# Side chains at the interface of a minibinder and a VapC toxin

The target, a VapC family toxin from a type II toxin-antitoxin system of the Rhizobium/Agrobacterium group: MIVVDASVVVKWFIDEEYHLEALELTKMPKKLKAPDIVLTEVAHVLRRKVRMNIISNSQAADALTTLKSTFKNATPSIALIDVAFELSTMMDHSVYDTMYLACALEEKDDVLVTADRKFAAKAIAAGFDDKIRILGAASAETSLRQENGHG

The starting minibinder, 93 residues long: MTIEEAFEALRKILSEQKKYNVKKMKEVEEEASSSGSSSSEIEELKRKARFNKTLAFKFLAIFFQAMNELEEQGDEEKAEELRELHEKYLDLI

This is the structural model for those sequences.
Amino acid sequence: MIVVDASVVVKWFIDEEYHLEALELTKMPKKLKAPDIVLTEVAHVLRRKVRMNIISNSQAADALTTLKSTFKNATPSIALIDVAFELSTMMDHSVYDTMYLACALEEKDDVLVTADRKFAAKAIAAGFDDKIRILGAASAETSLRQENGHG
Amino acid sequence: MTIEEAFEALRKILSEQKKYNVKKMKEVEEEASSSGSSSSEIEELKRKARFNKTLAFKFLAIFFQAMNELEEQGDEEKAEELRELHEKYLDLI
């Protein structure tokens, strides 16, 4: 399964850097996975975009309908929170972000795709390079060389 | 919306995206020529102009709903046909 976070999902609807790469992930919706908090985080971003007149209320409502359909079986926070908290402590990073990494740790073949380079660098430094991929990068290792491992 | 209606709606969105691309690229060329833009600058502006939020939101909503239905029915042949429409859409944007 491919775990996606809010940074990736927002790019399905907003023409930001790597939006085409994010859209490519939508080709096989049954392969997509996320913690339930993805809906709240994306809704927050969409509401802000409406206030900025970047999208309409109707467009935001359509996007939320799409997301509820895609993530109707999202992983509940109660199943992830203990692992996410341990990761947050170990990595000294927001538990909101480590919820997505915890979701990618549920199954052996699950991988998180994120557009958050700083979070990805911290996860790779913590030994999760096989569990995280940066959207639009050729490899997570190449991106770390550019970031010099600084979180 | 039925599966057949969804396929028809998605094909219509592809057609609308193609028409949008032709019209929008000509507008970019005309505006860029007025400003003296180079051919490489014009190609970059064209690439950026292909995204149409109205069509993109509609495409994704219909695509996800139809794919969920087809997967529940176990209709892999139609699911593959729908994925082909998705590929064509991404090639247009």

The site was mostly helical, with hydrophobic target residues such as W12, F13, L23 and P29 alongside polar ones such as T26, K27, Q59 and T66. The binder met it mainly with helices 3 and 4. All structures and binding outcomes here came from a structure prediction model, and none was measured.

## Along binder helices 3 and 4

Round 1 tried A61V in helix 3, where the alanine grazed target T66. Predicted affinity was essentially unchanged, and the mutation was left behind. The valine rested against target D62, and binder N68 gained a hydrogen bond to target T70, without evident benefit.

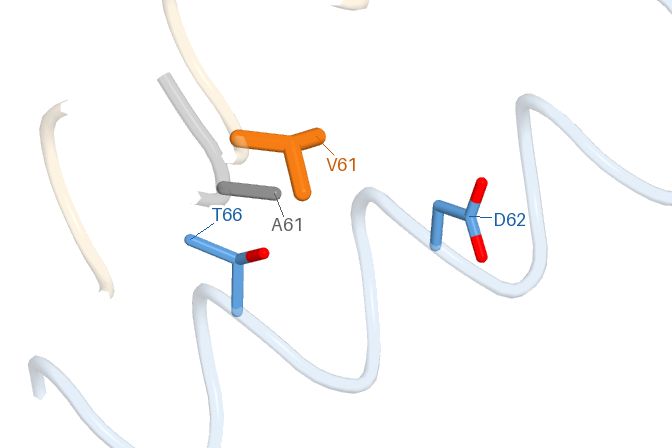
A61V near target D62 and T66, with the old side chain gray, the new one orange and target residues blue. Each close-up shows one of several predicted models, with close polar atoms joined by dashes; only those that persist from model to model count as bonds in the text.

Round 2 made L90E in helix 4, replacing a leucine that lay against target L23 and E24. The modelled interaction got much weaker, and the binder could not be placed reliably. A negative charge probably suited neither the greasy L23 nor the acidic E24.

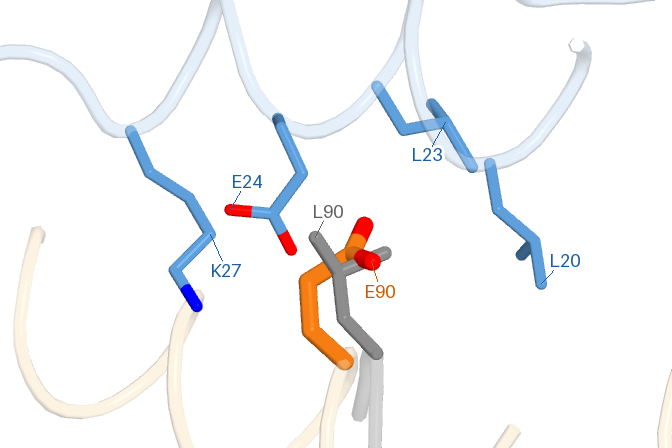
L90E with target L20, L23, E24 and K27.

Round 3 combined K53N, E76S, L90V and I93L. Binder K53 had hydrogen-bonded to the backbone of target I54, and E76 had formed a salt bridge with target K30. L90 had touched target L23 and E24, and I93 target L20.

The variant ranked level with the start and was not kept. N53 bonded to the backbone of target F13 instead, S76 had no lasting partner, V90 brushed the leucine's former neighbours, and L93 stayed on target L20. The salt bridge seemed dispensable, although gains and losses may have cancelled.

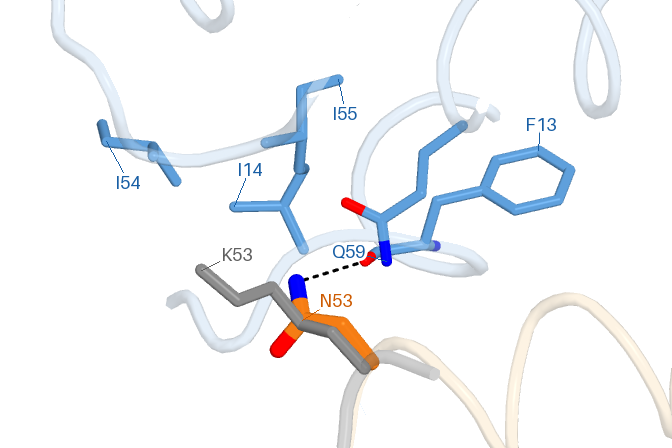
K53N with target F13, I14, I54, I55 and Q59.

Round 4, E71S, shortened a glutamate that leaned on target K30. Predicted binding hardly moved, so the starting design stayed. The serine only skimmed K30, suggesting that this contact contributed little.

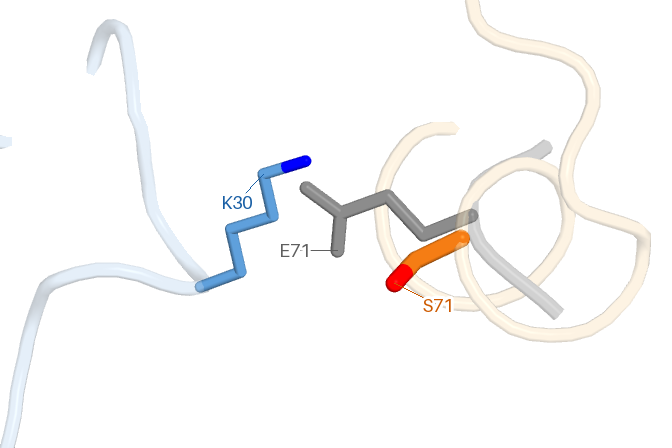
E71S beside target K30.

## Around target T26 and F13

Round 5 tested H86N. The histidine had lain against target T26 and K27, hydrogen-bonding to T26 and to the backbone of L23 and K27. Predicted affinity increased sharply, making this the best design so far.

The asparagine bonded to both the side chain and the backbone of target T26. Helix 3 shifted its contacts too: binder T54 bonded to target Q59, L60 traded target T26 for T66, and A61 reached target D62. Binder F63 and R83 lost contact with target K27. The smaller amide may have let both helices settle more comfortably.

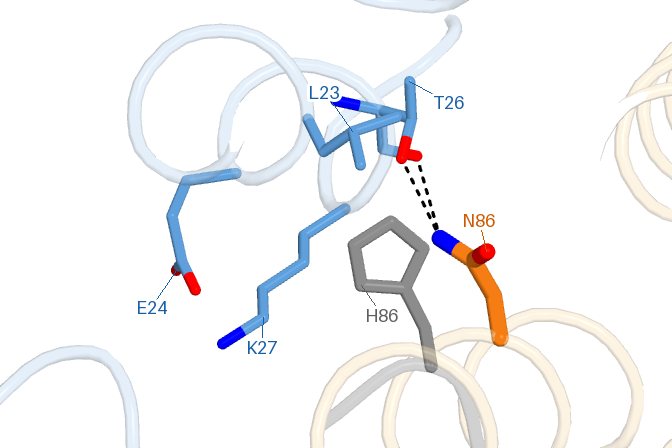
H86N with target L23, E24, T26 and K27.

Round 6 paired F57Y with F64A. Binder F57 had nestled among target F13, I55, Q59 and A63, while F64 had covered target W12, T26, P29, T66 and T70. The pair made a better predicted binder, and both mutations were carried forward.

Y57 kept the ring's contacts and added a hydrogen bond to the backbone of target F13, presumably through its hydroxyl. A64 had only glancing contact with target T66, S69 and T70, and binder N86 lost its bonds to target T26. The tyrosine was a plausible source of the gain, but neither mutation was tested alone.

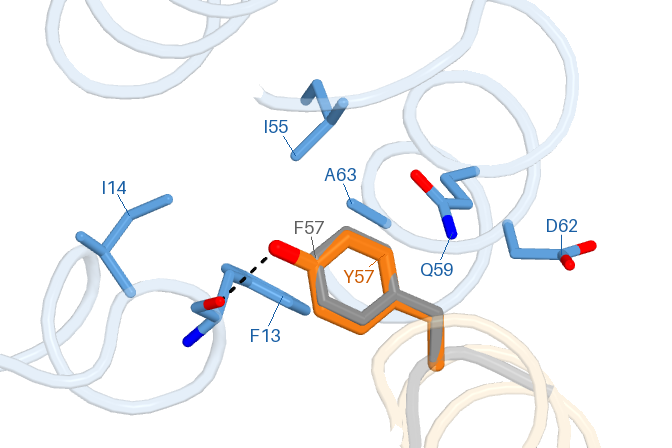
F57Y with target F13, I14, I55, Q59, D62 and A63.

## The target's D62–T66 stretch and the charged rim

Round 7 brought K58Q, A61W, R83L and E87L. Binder K58 had just reached target D62, while A61 sat against target D62 and T65 with a backbone hydrogen bond to T66. R83 had touched target K27 and M28, and E87 target K27.

This set ranked far lower, with no dependable bound arrangement. A tryptophan may have been too bulky for the alanine's space, though the other mutations could have contributed.

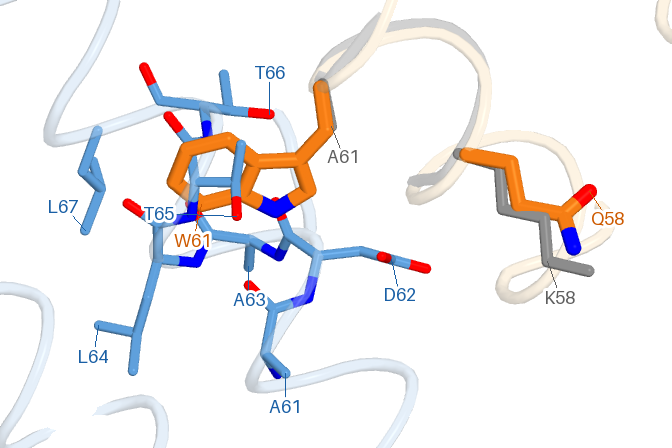
A61W and K58Q overlaid on the earlier design's pose, with target residues A61 through L67.

Round 8 made A61H alone, changing the same alanine beside target D62, T65 and T66. Predicted affinity fell steeply, and the model found no convincing complex. Since valine had been tolerated, albeit in the starting design, the likely problem was fitting a ring where the helices came close together.

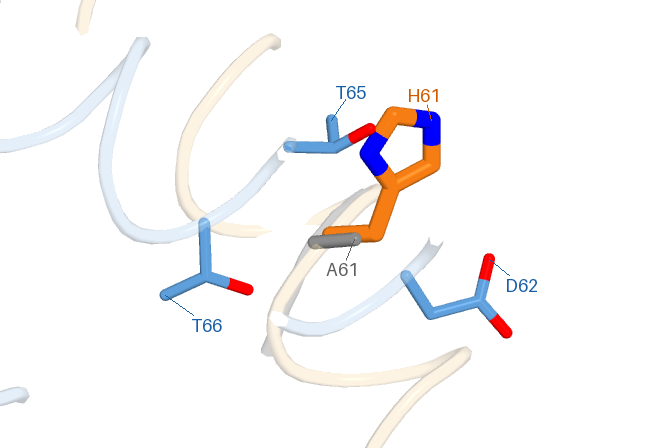
A61H overlaid on the earlier design's pose, with target D62, T65 and T66.

Round 9 tried R47S, K48F, K53R and E76R. Binder R47 had formed a salt bridge with target D15, which K48 also brushed. K53 had rested on target I55, and E76 had lightly touched target K30.

The result was a much poorer predicted binder whose position was uncertain. Losing the salt bridge or putting a positive charge near target K30 could have hurt, but the causes could not be separated.

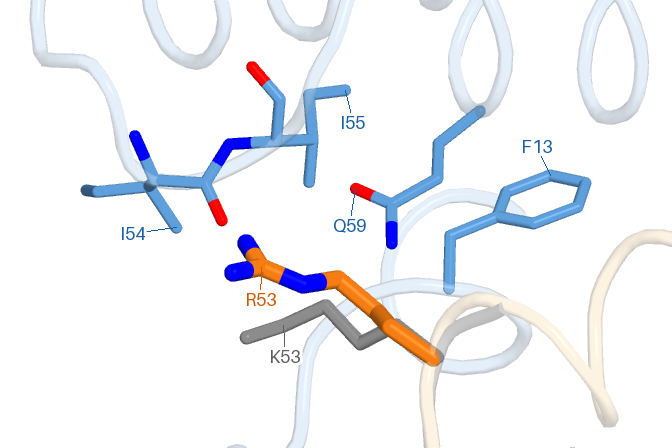
K53R from round 9 overlaid on the earlier design's pose, with target F13, I54, I55 and Q59.

Round 10 grouped K53R, Q65N, E71K and E87D, whose original residues had contacted target I55, T65, K30 and K27, respectively. These mutations were predicted to diminish binding greatly, again without a trustworthy pose. K71 may have repelled target K30. K53R was shared with round 9, which made it a suspect, but it was never tried alone.

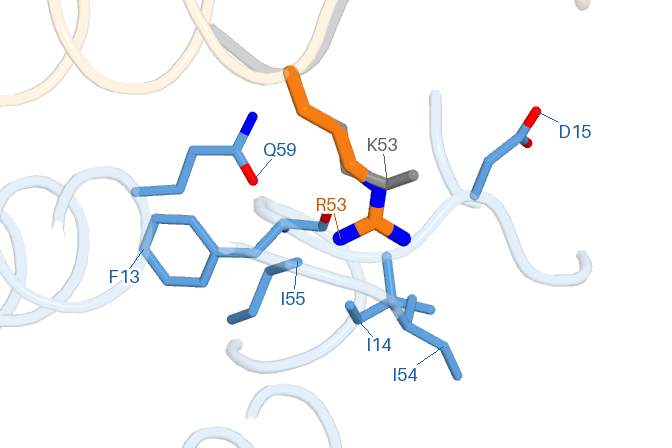
K53R from round 10 overlaid on the earlier design's pose, with target F13, I14, D15, I54, I55 and Q59.

## The surface around target L23

Round 11 tested L60Q in the best design so far, still that of round 6. The leucine had sat among target F13, L23, T26 and T66. The modelled interaction weakened drastically, and no reliable placement emerged. Burying a polar amide on this partly hydrophobic surface was probably costly.

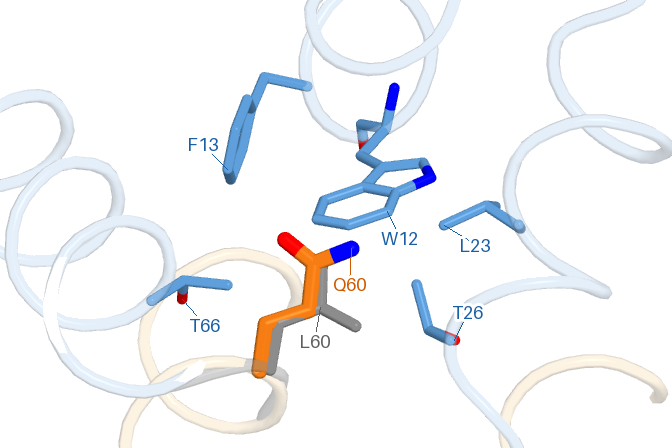
L60Q overlaid on the earlier design's pose, with target W12, F13, L23, T26 and T66.

Round 12 made L90A, trimming the leucine that now touched target L23 and K27. The variant ranked much lower and had no credible docking. With glutamate also disfavored here, and valine tolerated among other mutations, the position seemed to need more nonpolar bulk than a methyl group.

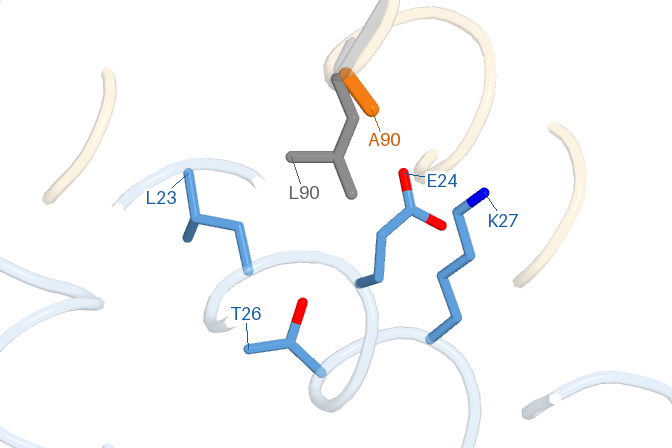
L90A overlaid on the earlier design's pose, with target L23, E24, T26 and K27.

## From target F13 across to P29 and T65

Round 13 combined S39P, F51W, A64F and R83M. Binder S39 had made no persistent target contact, and F51, in a loop, had lain on target F13 and H19. A64 had grazed target T66, S69 and T70, and R83 had touched target K27 and M28. Together the mutations were predicted to boost binding, and all went into the new best design so far.

The restored F64 spread over target W12, T26, P29, L32, T66 and T70. W51 extended its reach to target L23, M83 met target P29, and P39 stayed clear. Binder N86 regained its bonds to target T26, while L60 lost contact with target F13 and L23. Broader hydrophobic coverage was a likely reason for the gain, though no single mutation could be credited.

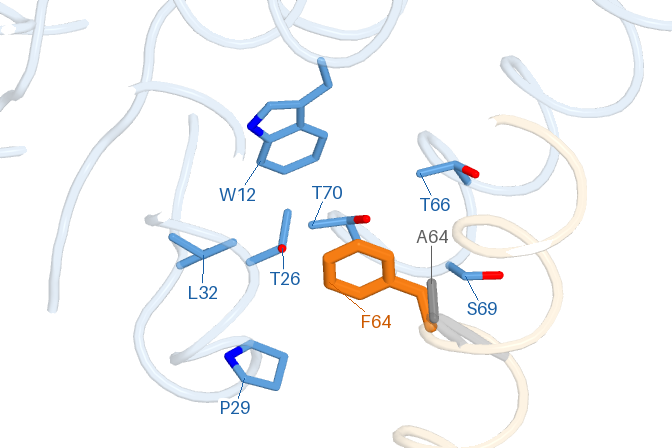
A64F with target W12, T26, P29, L32, T66, S69 and T70.

Round 14, Q65A, removed a glutamine that rested on target T65. The modelled interaction was about as strong as before, and Q65 was retained. The alanine made faint contact with target S69, so the longer side chain apparently added little.

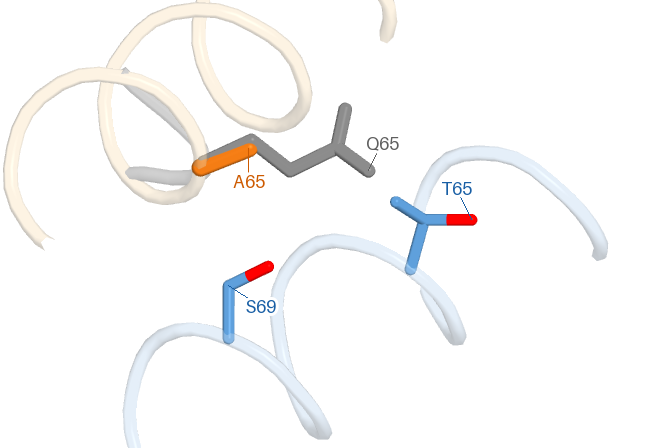
Q65A with target T65 and S69.

Round 15 tried W51Y with Y57H. Binder W51 had covered target F13, H19 and L23, and Y57 had bonded to the backbone of target F13 while contacting F13, I55, Q59 and A63. Predicted affinity decreased heavily.

Y51 bonded to the backbone of target W12 and lay against D15 and H19, giving up F13 and L23. H57 bonded to the backbone of target F13 and Q59 but left I55 and A63. Binder R47 also lost its salt bridge with target D15. The new hydrogen bonds probably failed to repay the lost packing and charge pairing.

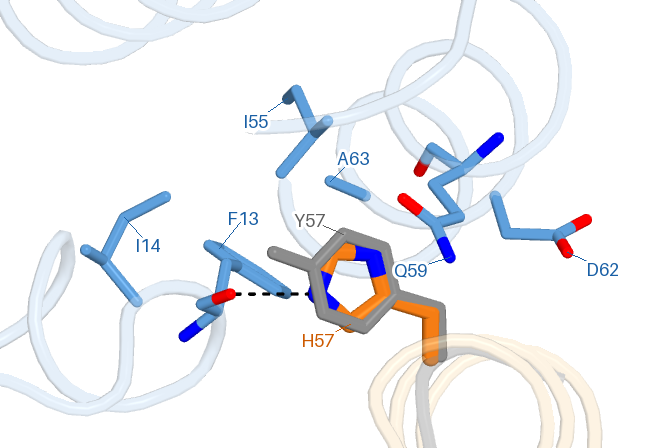
Y57H with target F13, I14, I55, Q59, D62 and A63.

## The whole interface

The best design overall came from round 13. It differed from the start by S39P, F51W, F57Y, R83M and H86N, and was a far better predicted binder with a confidently modelled interface.

Its sequence: MTIEEAFEALRKILSEQKKYNVKKMKEVEEEASSSGSSPSEIEELKRKARWNKTLAYKFLAIFFQAMNELEEQGDEEKAEELMELNEKYLDLI

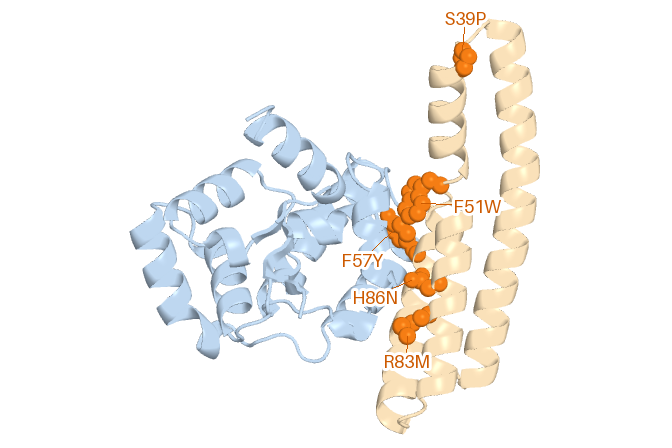
The final complex, with the target pale blue, the binder pale orange and side chains that differ from the start as orange spheres.

The predictions favored a compact amide at binder position 86, facing target T26, which was the only gain traced to a single mutation. They also favored large aromatics, though always tested in combination: W51 over target F13, H19 and L23, Y57 between target F13 and I55, and F64 across target W12, P29 and L32. Binder position 90 needed a medium-sized hydrophobic side chain against target L23, position 60 preferred leucine to glutamine, and position 61 suited a small residue.

At the rim, the favored design kept binder R47 paired with target D15, while positions 65 and 71 tolerated shorter side chains. The predictions argued against rings at 61, glutamate or alanine at 90, and trading hydrophobic coverage for extra hydrogen bonds. More tentatively, they disfavored arginine at 53 and positive charges near target K30.